The surface this nanobody covers is a patch of loops, flanked by part of a helix and a strand, on a pyridoxamine 5'-phosphate oxidase family protein. Every structure and effect described here comes from computational prediction, and binding has not been measured.

Target sequence: MNELAKEILDTVEVGALATVNADRTPLVTPLHFARLDDSIIWISEPTARHSVNAFRSGKAEFVVWDDKKRAVFLKTNVAEVSESEKEAAMAAYKKKLPSFMPRCQNPQLYVAPIGKLDEKTTTGNWLHFIA

Starting nanobody: DVQLQASGGGSVQAGGSLRLSCVASQNPSSFSWSGWYRQVPGSQRERVALIGEDITAYAGSVEGRFTISRDNAKNSIYLQMNNLKPEDSAVYYCRAYLGTDYWGQGTQVTVSS

A model of the two together, with the target as the first chain:
């Protein structure tokens, strides 16, 4: 994986997830996230609007940026973390975010692949990935 | 401990209907949420429908054709499947969440063209 992308994804704690509501209007949700291998993971309520939206389409976009104007953009898919991967995903989440407690009564782990760098849309330190 | 028993699968022609049932060992209103999933051999289970206290949600591929509901008096969660297509063929599983996940055994749905 691209080393700058890895640095941004491992350092910045909050990114923005873009999803589409049932009425086709946009929703943007800030999320604490972690990287597990070539995916990002987060914890949310399955009944939350962004979770329901991603459930409907299977699609989302994600952006994270740092204070040096460097950014990672993902055009990606959203799935629940499989049972076999839950322990690794939770460990990665806690390692990156040891002081953060998600505000969820009924937490679920979600995963979105980072995919491959899209050189056509990548500009300088604005890295675009397509899963 | 929560126990779920799924039933109602079968074979139908495209355009047909089926109703899946999931009988729970306790009142479904006690679950934080419940849902139906499906799995084609060689693939991961995919989400089909979800029901919570004030919400229902569906995968886009089934929206408008499938309806999730529950009947608390019968300890049951239902999936009404209308206008079935061959791509709906799968093993269907019910799921309930109450502090942790509980899964029913699957029921096979086969839609022939």
């Amino acid at each position: 994986m691209n080393e700058l992308a890895k640095e941004i994804l491992d350092t910045v704690e909050v990114g923005a997830l873009a999803t589409v509501n049932a009425d086709r209007t946009p929703l943007v949700t800030p999320l604490h996230f972690a990287r597990l291998d070539d995916s990002i993971i987060w914890i949310s309520e399955p009944t939350a609007r962004h979770s329901v939206n991603a459930f409907r389409s299977g699609k989302a976009e994600f952006v994270v940026w740092d204070d040096k104007k460097r950014a990672v953009f993902l055009k990606t898919n959203v799935a629940e973390v499989s049972e076999s991967e839950k322990e690794a995903a939770m460990a990665a989440y806690k390692k990156k975010l040891p002081s953060f407690m998600p505000r969820c009564q009924n937490p679920q782990l979600y995963v979105a692949p980072i995919g491959k760098l899209d050189e056509k849309t990548t500009t300088g330190n604005w890295l675009h990935f397509i899963a | 401990d929560v126990q779920l028993q799924a039933s109602g699968g079968g074979s139908v022609q495209a355009g047909g209907s089926l109703r899946l049932s999931c009988v729970a060992s306790q009142n479904p209103s006690s679950f934080s949420w419940s849902g139906w999933y499906r799995q084609v051999p060689g693939s991961q289970r995919e989400r089909v429908a979800l029901i919570g206290e004030d919400i229902t949600a569906y995968a886009g591929s089934v929206e408008g054709r499938f309806t999730i509901s529950r009947d608390n008096a019968k300890n049951s969660i239902y999936l009404q499947m209308n206008n079935l297509k061959p791509e709906d063929s799968a093993v269907y599983y019910c799921r309930a969440y109450l502090g942790t996940d509980y899964w029913g055994q699957g029921t096979q749905v086969t839609v022939s063209s």

Residues are numbered sequentially along each chain, not by an antibody scheme. At the start, the binder's CDR2 residues Leu50, Ile55, Ala57 and Ala59 cover a largely nonpolar area formed by target Pro46, Thr47, Val52 and Phe55. CDR1 and CDR3 meet target Asn106 and Gln108, CDR3 forms salt bridges with target Glu80 and Lys86, and the framework reaches target Phe55, Arg56 and Glu80. Each candidate is compared with its parent, the best design so far.

What does D101Y, in CDR3, do to the starting design?

Result: A large predicted loss. Binder Asp101 forms a salt bridge with target Lys86, which a neutral tyrosine cannot keep. That may explain the loss, but the candidate cannot be placed reliably on the target.

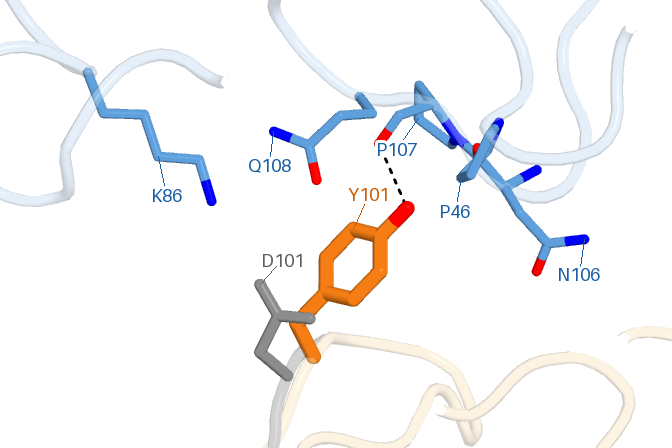
D101Y near target Pro46, Lys86, Asn106, Pro107 and Gln108, with the old side chain gray, the new one orange and target residues blue. In every panel, a dashed line is a polar contact in that particular model; the discussion ignores those that don't recur across predictions.

How does Y58D, in CDR2, compare with the parent?

Result: It ranks far worse. Binder Tyr58 only grazes target Phe55 and Arg56, and the aspartate version has no dependable binding geometry. So little direct contact does not account for the loss.

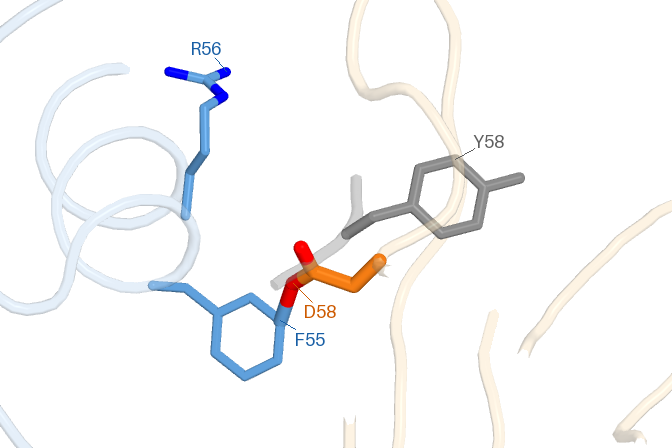
Y58D beside target Phe55 and Arg56.

What about the opposite charge at that position, Y58K?

Result: This is also computed to be strongly unfavorable, and its position on the target is uncertain. Since both charges fare badly, the aromatic ring may help support the nanobody's own structure.

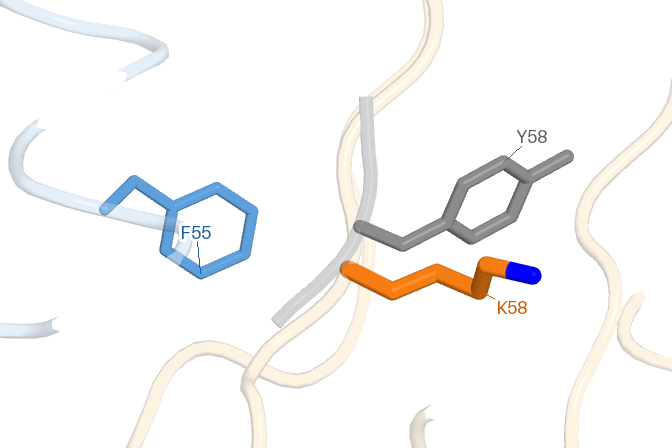
Y58K beside target Phe55.

What follows from Y97I, in CDR3?

Result: The mutation is predicted to destabilize the complex. Binder Tyr97 rests against target Asn106, and a shorter, branched side chain with no polar group may suit that loop less well. The new arrangement is too uncertain to confirm this.

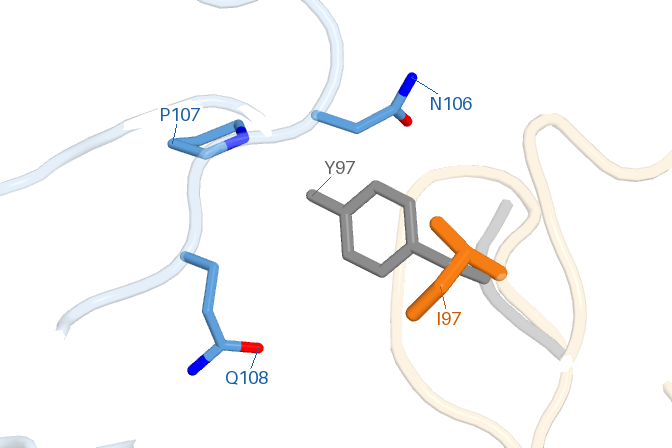
Y97I with target Asn106, Pro107 and Gln108.

How does R95K, an exchange of positive residues in CDR3, fare?

Result: It ranks worse. Binder Arg95 makes a salt bridge to target Glu80 and a hydrogen bond to target Gln108, while lying near the like charge of target Lys86. Lysine yields no trustworthy placement, suggesting that charge alone does not define this position.

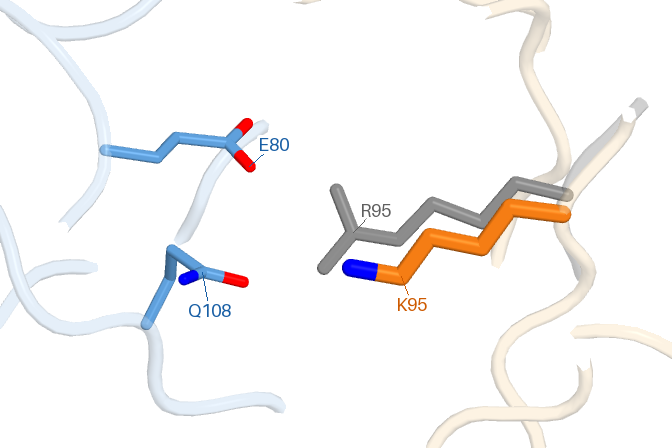
R95K with target Glu80 and Gln108.

What is the effect of W33Y+I55V+Y97R, which alters every CDR?

Result: A predicted gain, and this candidate becomes the parent. Binder Trp33 touches target Pro46 and Gln108, whereas Tyr33 keeps only Pro46. Shortening binder Ile55 to valine retains target Thr47 but gives up Val52. Binder Arg97 lies against target Asn106 as the tyrosine does, and adds hydrogen bonds to the backbone of Asn106 and Pro107.

Elsewhere, binder Arg47 trades contact with target Glu80 for a hydrogen bond to the backbone of target Phe55, while binder Leu50 and Ala57 leave target Pro46 and Val52, respectively. Arginine is well suited to donating hydrogen bonds to a loop's carbonyls, but this candidate cannot assign the credit to any one mutation.

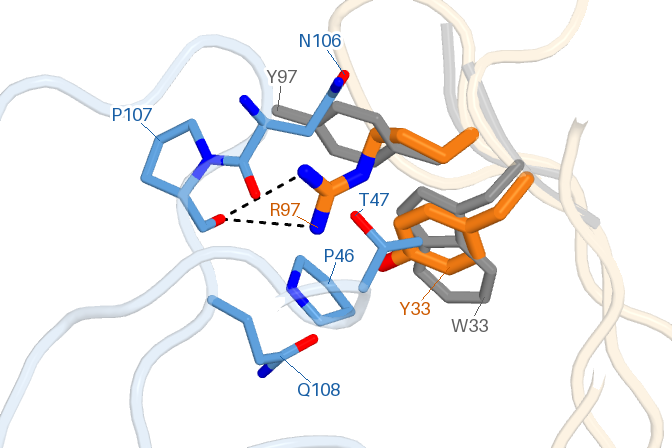
W33Y+Y97R among target Pro46, Thr47, Asn106, Pro107 and Gln108.

Does E53P, in CDR2, change the ranking?

Result: It ranks better and is carried forward. Neither glutamate nor proline holds a lasting contact with the target, but nearby binder Val55 now reaches target Val52. Proline restricts the backbone, so it may favor a useful shape of CDR2.

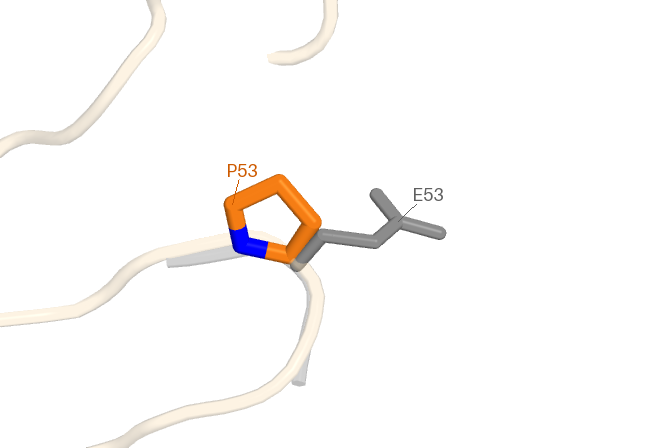
E53P, with no target residue close enough to be drawn.

How does the parent respond to S32G+A57L+R95K?

Result: The combination is computed to be unfavorable. Glycine removes the hydrogen bond from binder Ser32 to target Asn106. Binder Lys95 keeps the salt bridge with target Glu80 but loses the hydrogen bond to Gln108. Binder Leu57 adds target Val52 to its contact with Phe55, as binder Val55 loses Val52.

Meanwhile, binder Tyr33 gains target Asn106, and binder Arg97 bonds to target Gln108 but approaches the positive Lys86. The lost hydrogen bonds may outweigh the additions, though the individual effects cannot be separated.

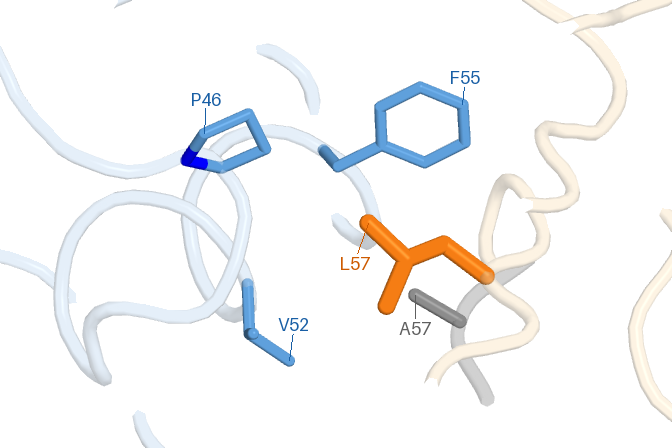
A57L with target Pro46, Val52 and Phe55.

What happens when Y33E puts an acid in CDR1?

Result: The ranking is essentially unchanged, and the parent keeps Tyr33. Glutamate also lies against target Pro46, so that contact appears not to need a ring. Other contacts shift in ways that may cancel: binder Arg47 moves from the backbone of target Phe55 to a salt bridge with Glu80, binder Leu50 moves from target Phe55 to Pro46, and binder Ala57 replaces Val55 against target Val52.

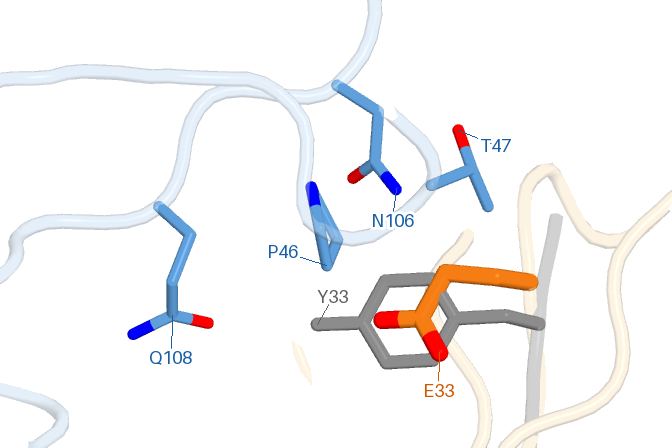
Y33E with target Pro46, Thr47, Asn106 and Gln108.

What comes of A59G, which removes a methyl group from CDR2?

Result: It is predicted to destabilize the complex greatly. Alanine and glycine both merely brush target Phe55 and Arg56, so the contacts offer no explanation. Added backbone flexibility is one possibility.

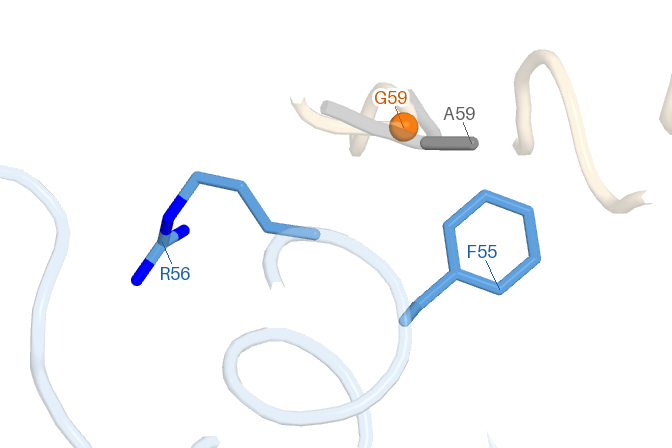
A59G beside target Phe55 and Arg56.

Where does S32D+L50R+A59V rank?

Result: Far worse than the parent. There, binder Ser32 hydrogen-bonds to target Asn106, binder Leu50 sits against target Phe55, and binder Ala59 skims the helix. The candidate has no reliable docked arrangement. Placing a charge against the nonpolar patch is a plausible cause, but any of the mutations could contribute.

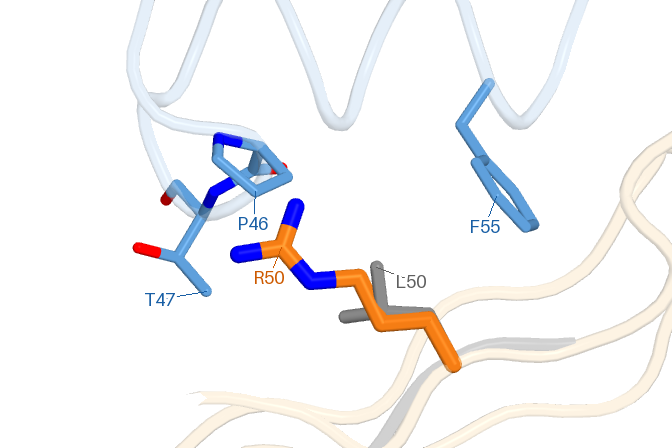
L50R, laid onto the earlier design's pose, with target Pro46, Thr47 and Phe55.

What if Y33W restores the original CDR1 residue?

Result: The predicted loss is large. Both rings touch target Pro46, and binder Arg97 even gains a hydrogen bond to target Gln108, so the contacts leave the loss unexplained. With tyrosine and glutamate both tolerated, tryptophan may simply be too bulky in this parent.

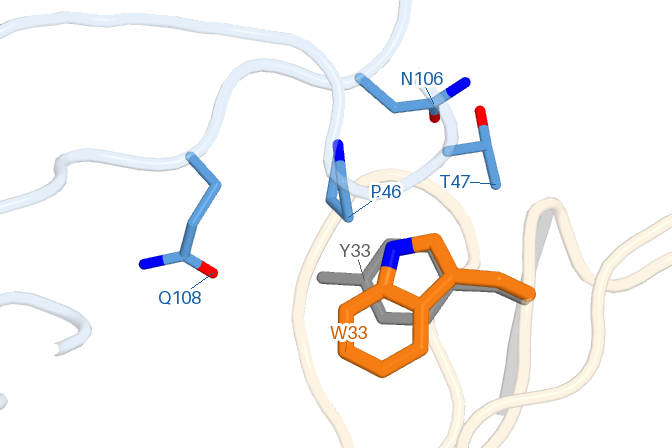
Y33W with target Pro46, Thr47, Asn106 and Gln108.

How does A57W, in CDR2, affect the complex?

Result: It is computed to be highly unfavorable. Binder Ala57 lies against target Phe55, and with tryptophan the prediction settles on no clear binding mode. There is probably too little room beside the helix for so large a ring.

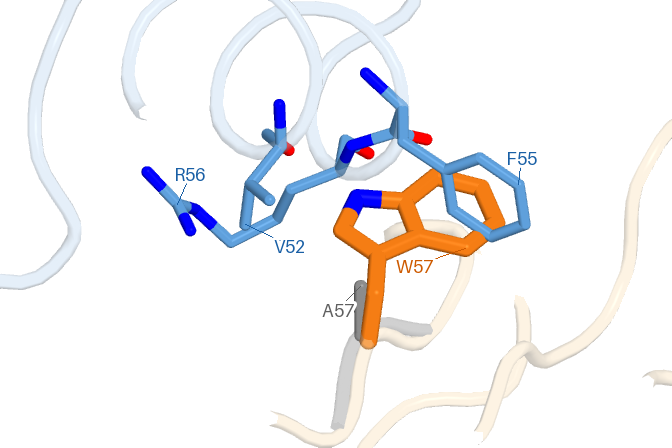
A57W, laid onto the earlier design's pose, with target Val52, Phe55 and Arg56.

What does S32R do in CDR1?

Result: The candidate ranks far worse. Binder Arg32 touches target Asn106 but lacks serine's hydrogen bond to it. New contacts from binder Tyr33, Ala57 and Arg97 to target Asn106, Val52 and Gln108, respectively, do not compensate. A small, well-placed hydroxyl seems to matter more than added contact.

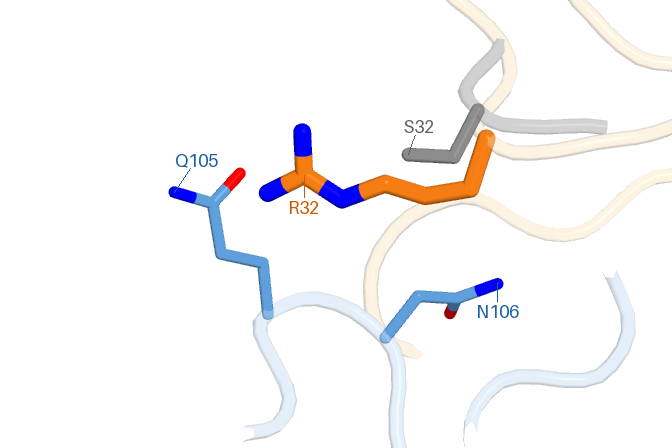
S32R beside target Gln105 and Asn106.

How does R97S, in CDR3, compare?

Result: It brings a predicted loss. Binder Arg97 lies along target Asn106 and hydrogen-bonds to the backbone of Pro107, whereas serine hardly reaches Asn106. Length and polar reach both appear useful here, which fits the earlier loss with isoleucine.

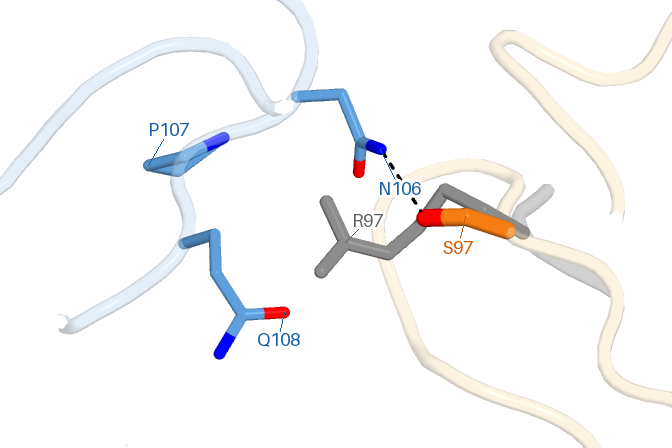
R97S with target Asn106, Pro107 and Gln108.

What is the outcome of R95H, also in CDR3?

Result: A large predicted gain makes this the new parent. Binder Arg95's salt bridge to target Glu80 and hydrogen bond to Gln108 disappear, and histidine has no persistent target contact. Instead, binder Tyr33 adds target Thr47 and Asn106, and the binder's framework Gln44 meets target Ser82. Binder Arg47 loses its backbone hydrogen bond to target Phe55, while binder Leu50 and Val55 leave target Phe55 and Val52, respectively.

These exchanges do not clearly explain so large a gain. A compact, mostly neutral histidine may let the binder settle in a way that the longer, charged arginine and lysine do not.

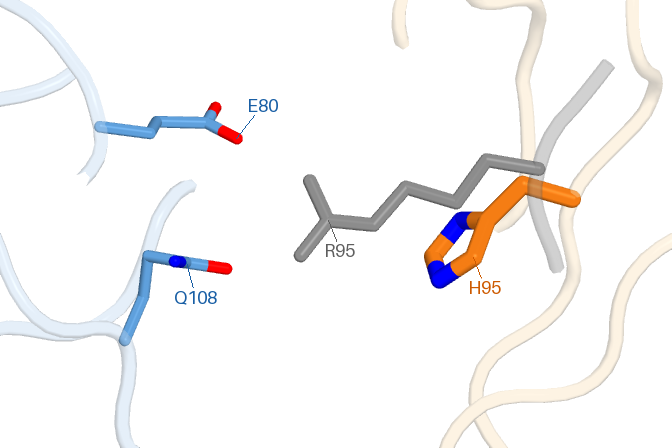
R95H with target Glu80 and Gln108.

How does Y33W+R97Y+T100R fare in this parent?

Result: It is predicted to destabilize the complex severely. Binder Trp33 keeps target Pro46 and Asn106 but loses Thr47. Binder Tyr97 stays against target Asn106 without arginine's hydrogen bond, and CDR3 position 100 makes no consistent contact before or after. Tryptophan's earlier loss on its own makes it a suspect, although its share here is unknown.

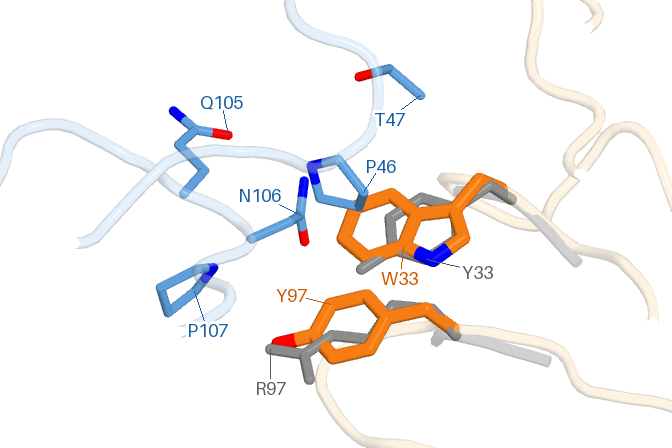
Y33W+R97Y among target Pro46, Thr47, Gln105, Asn106 and Pro107.

What happens with the beta-branched side chains of S32T+L50I+A59V?

Result: The candidate ranks worse. Binder Thr32 touches target Asn106 without serine's hydrogen bond. Binder Leu50 covers target Pro46 and Thr47, whereas Ile50 covers Pro46 and Phe55, and binder Val59 keeps alanine's contact with Phe55. Binder Tyr37 and Ala57 also lose their close fit against target Glu80 and Val52, respectively. Branching may disturb the fit, but no single mutation can be blamed.

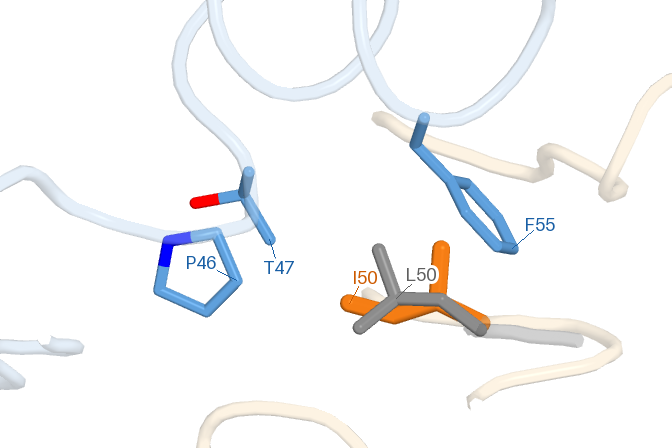
L50I with target Pro46, Thr47 and Phe55.

The best design overall carries W33Y+E53P+I55V+R95H+Y97R. It ranks far better than the start, and its interface is predicted with confidence.

Final nanobody: DVQLQASGGGSVQAGGSLRLSCVASQNPSSFSYSGWYRQVPGSQRERVALIGPDVTAYAGSVEGRFTISRDNAKNSIYLQMNNLKPEDSAVYYCHARLGTDYWGQGTQVTVSS

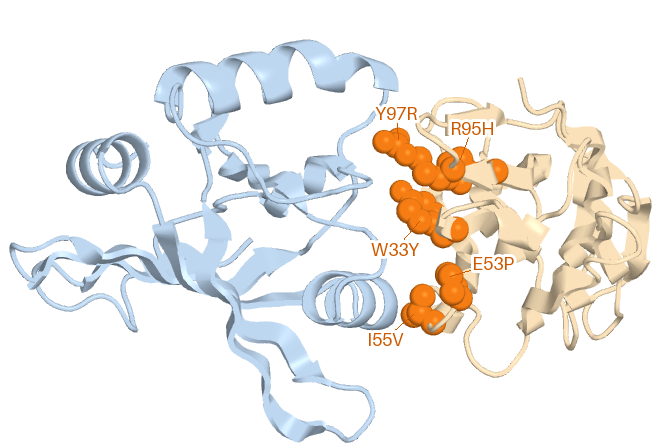
The whole final complex, with the target pale blue, the binder pale orange and side chains that differ from the start as orange spheres.

Around target Asn106, the predictions favor hydrogen bonding from a small serine at binder position 32 and a long arginine at 97. Binder Tyr33 spans target Pro46, Thr47 and Asn106, although glutamate ranks about as well in the parent where it is tried. Over target Pro46, Thr47, Val52 and Phe55, the favored design uses small to medium nonpolar side chains: binder Leu50, Val55, Ala57 and Ala59.

The binder's framework also carries the modelled interface, though these positions are not varied. Tyr37 hydrogen-bonds to target Glu80, Arg47 forms a salt bridge with it, Gly60 and Glu63 meet target Arg56, and Gln44 touches target Ser82. Away from direct contact, the predictions favor proline at binder position 53 and histidine at 95, along with keeping Tyr58. They also favor Asp101 over tyrosine in the starting design.

The binder changes they disfavor are tryptophan at 33 or 57, arginine at 32, a charge at 58, glycine at 59, lysine at 95, and serine or isoleucine at 97. On this surface, the fit of the whole binder appears to count for more than added bulk or extra contacts.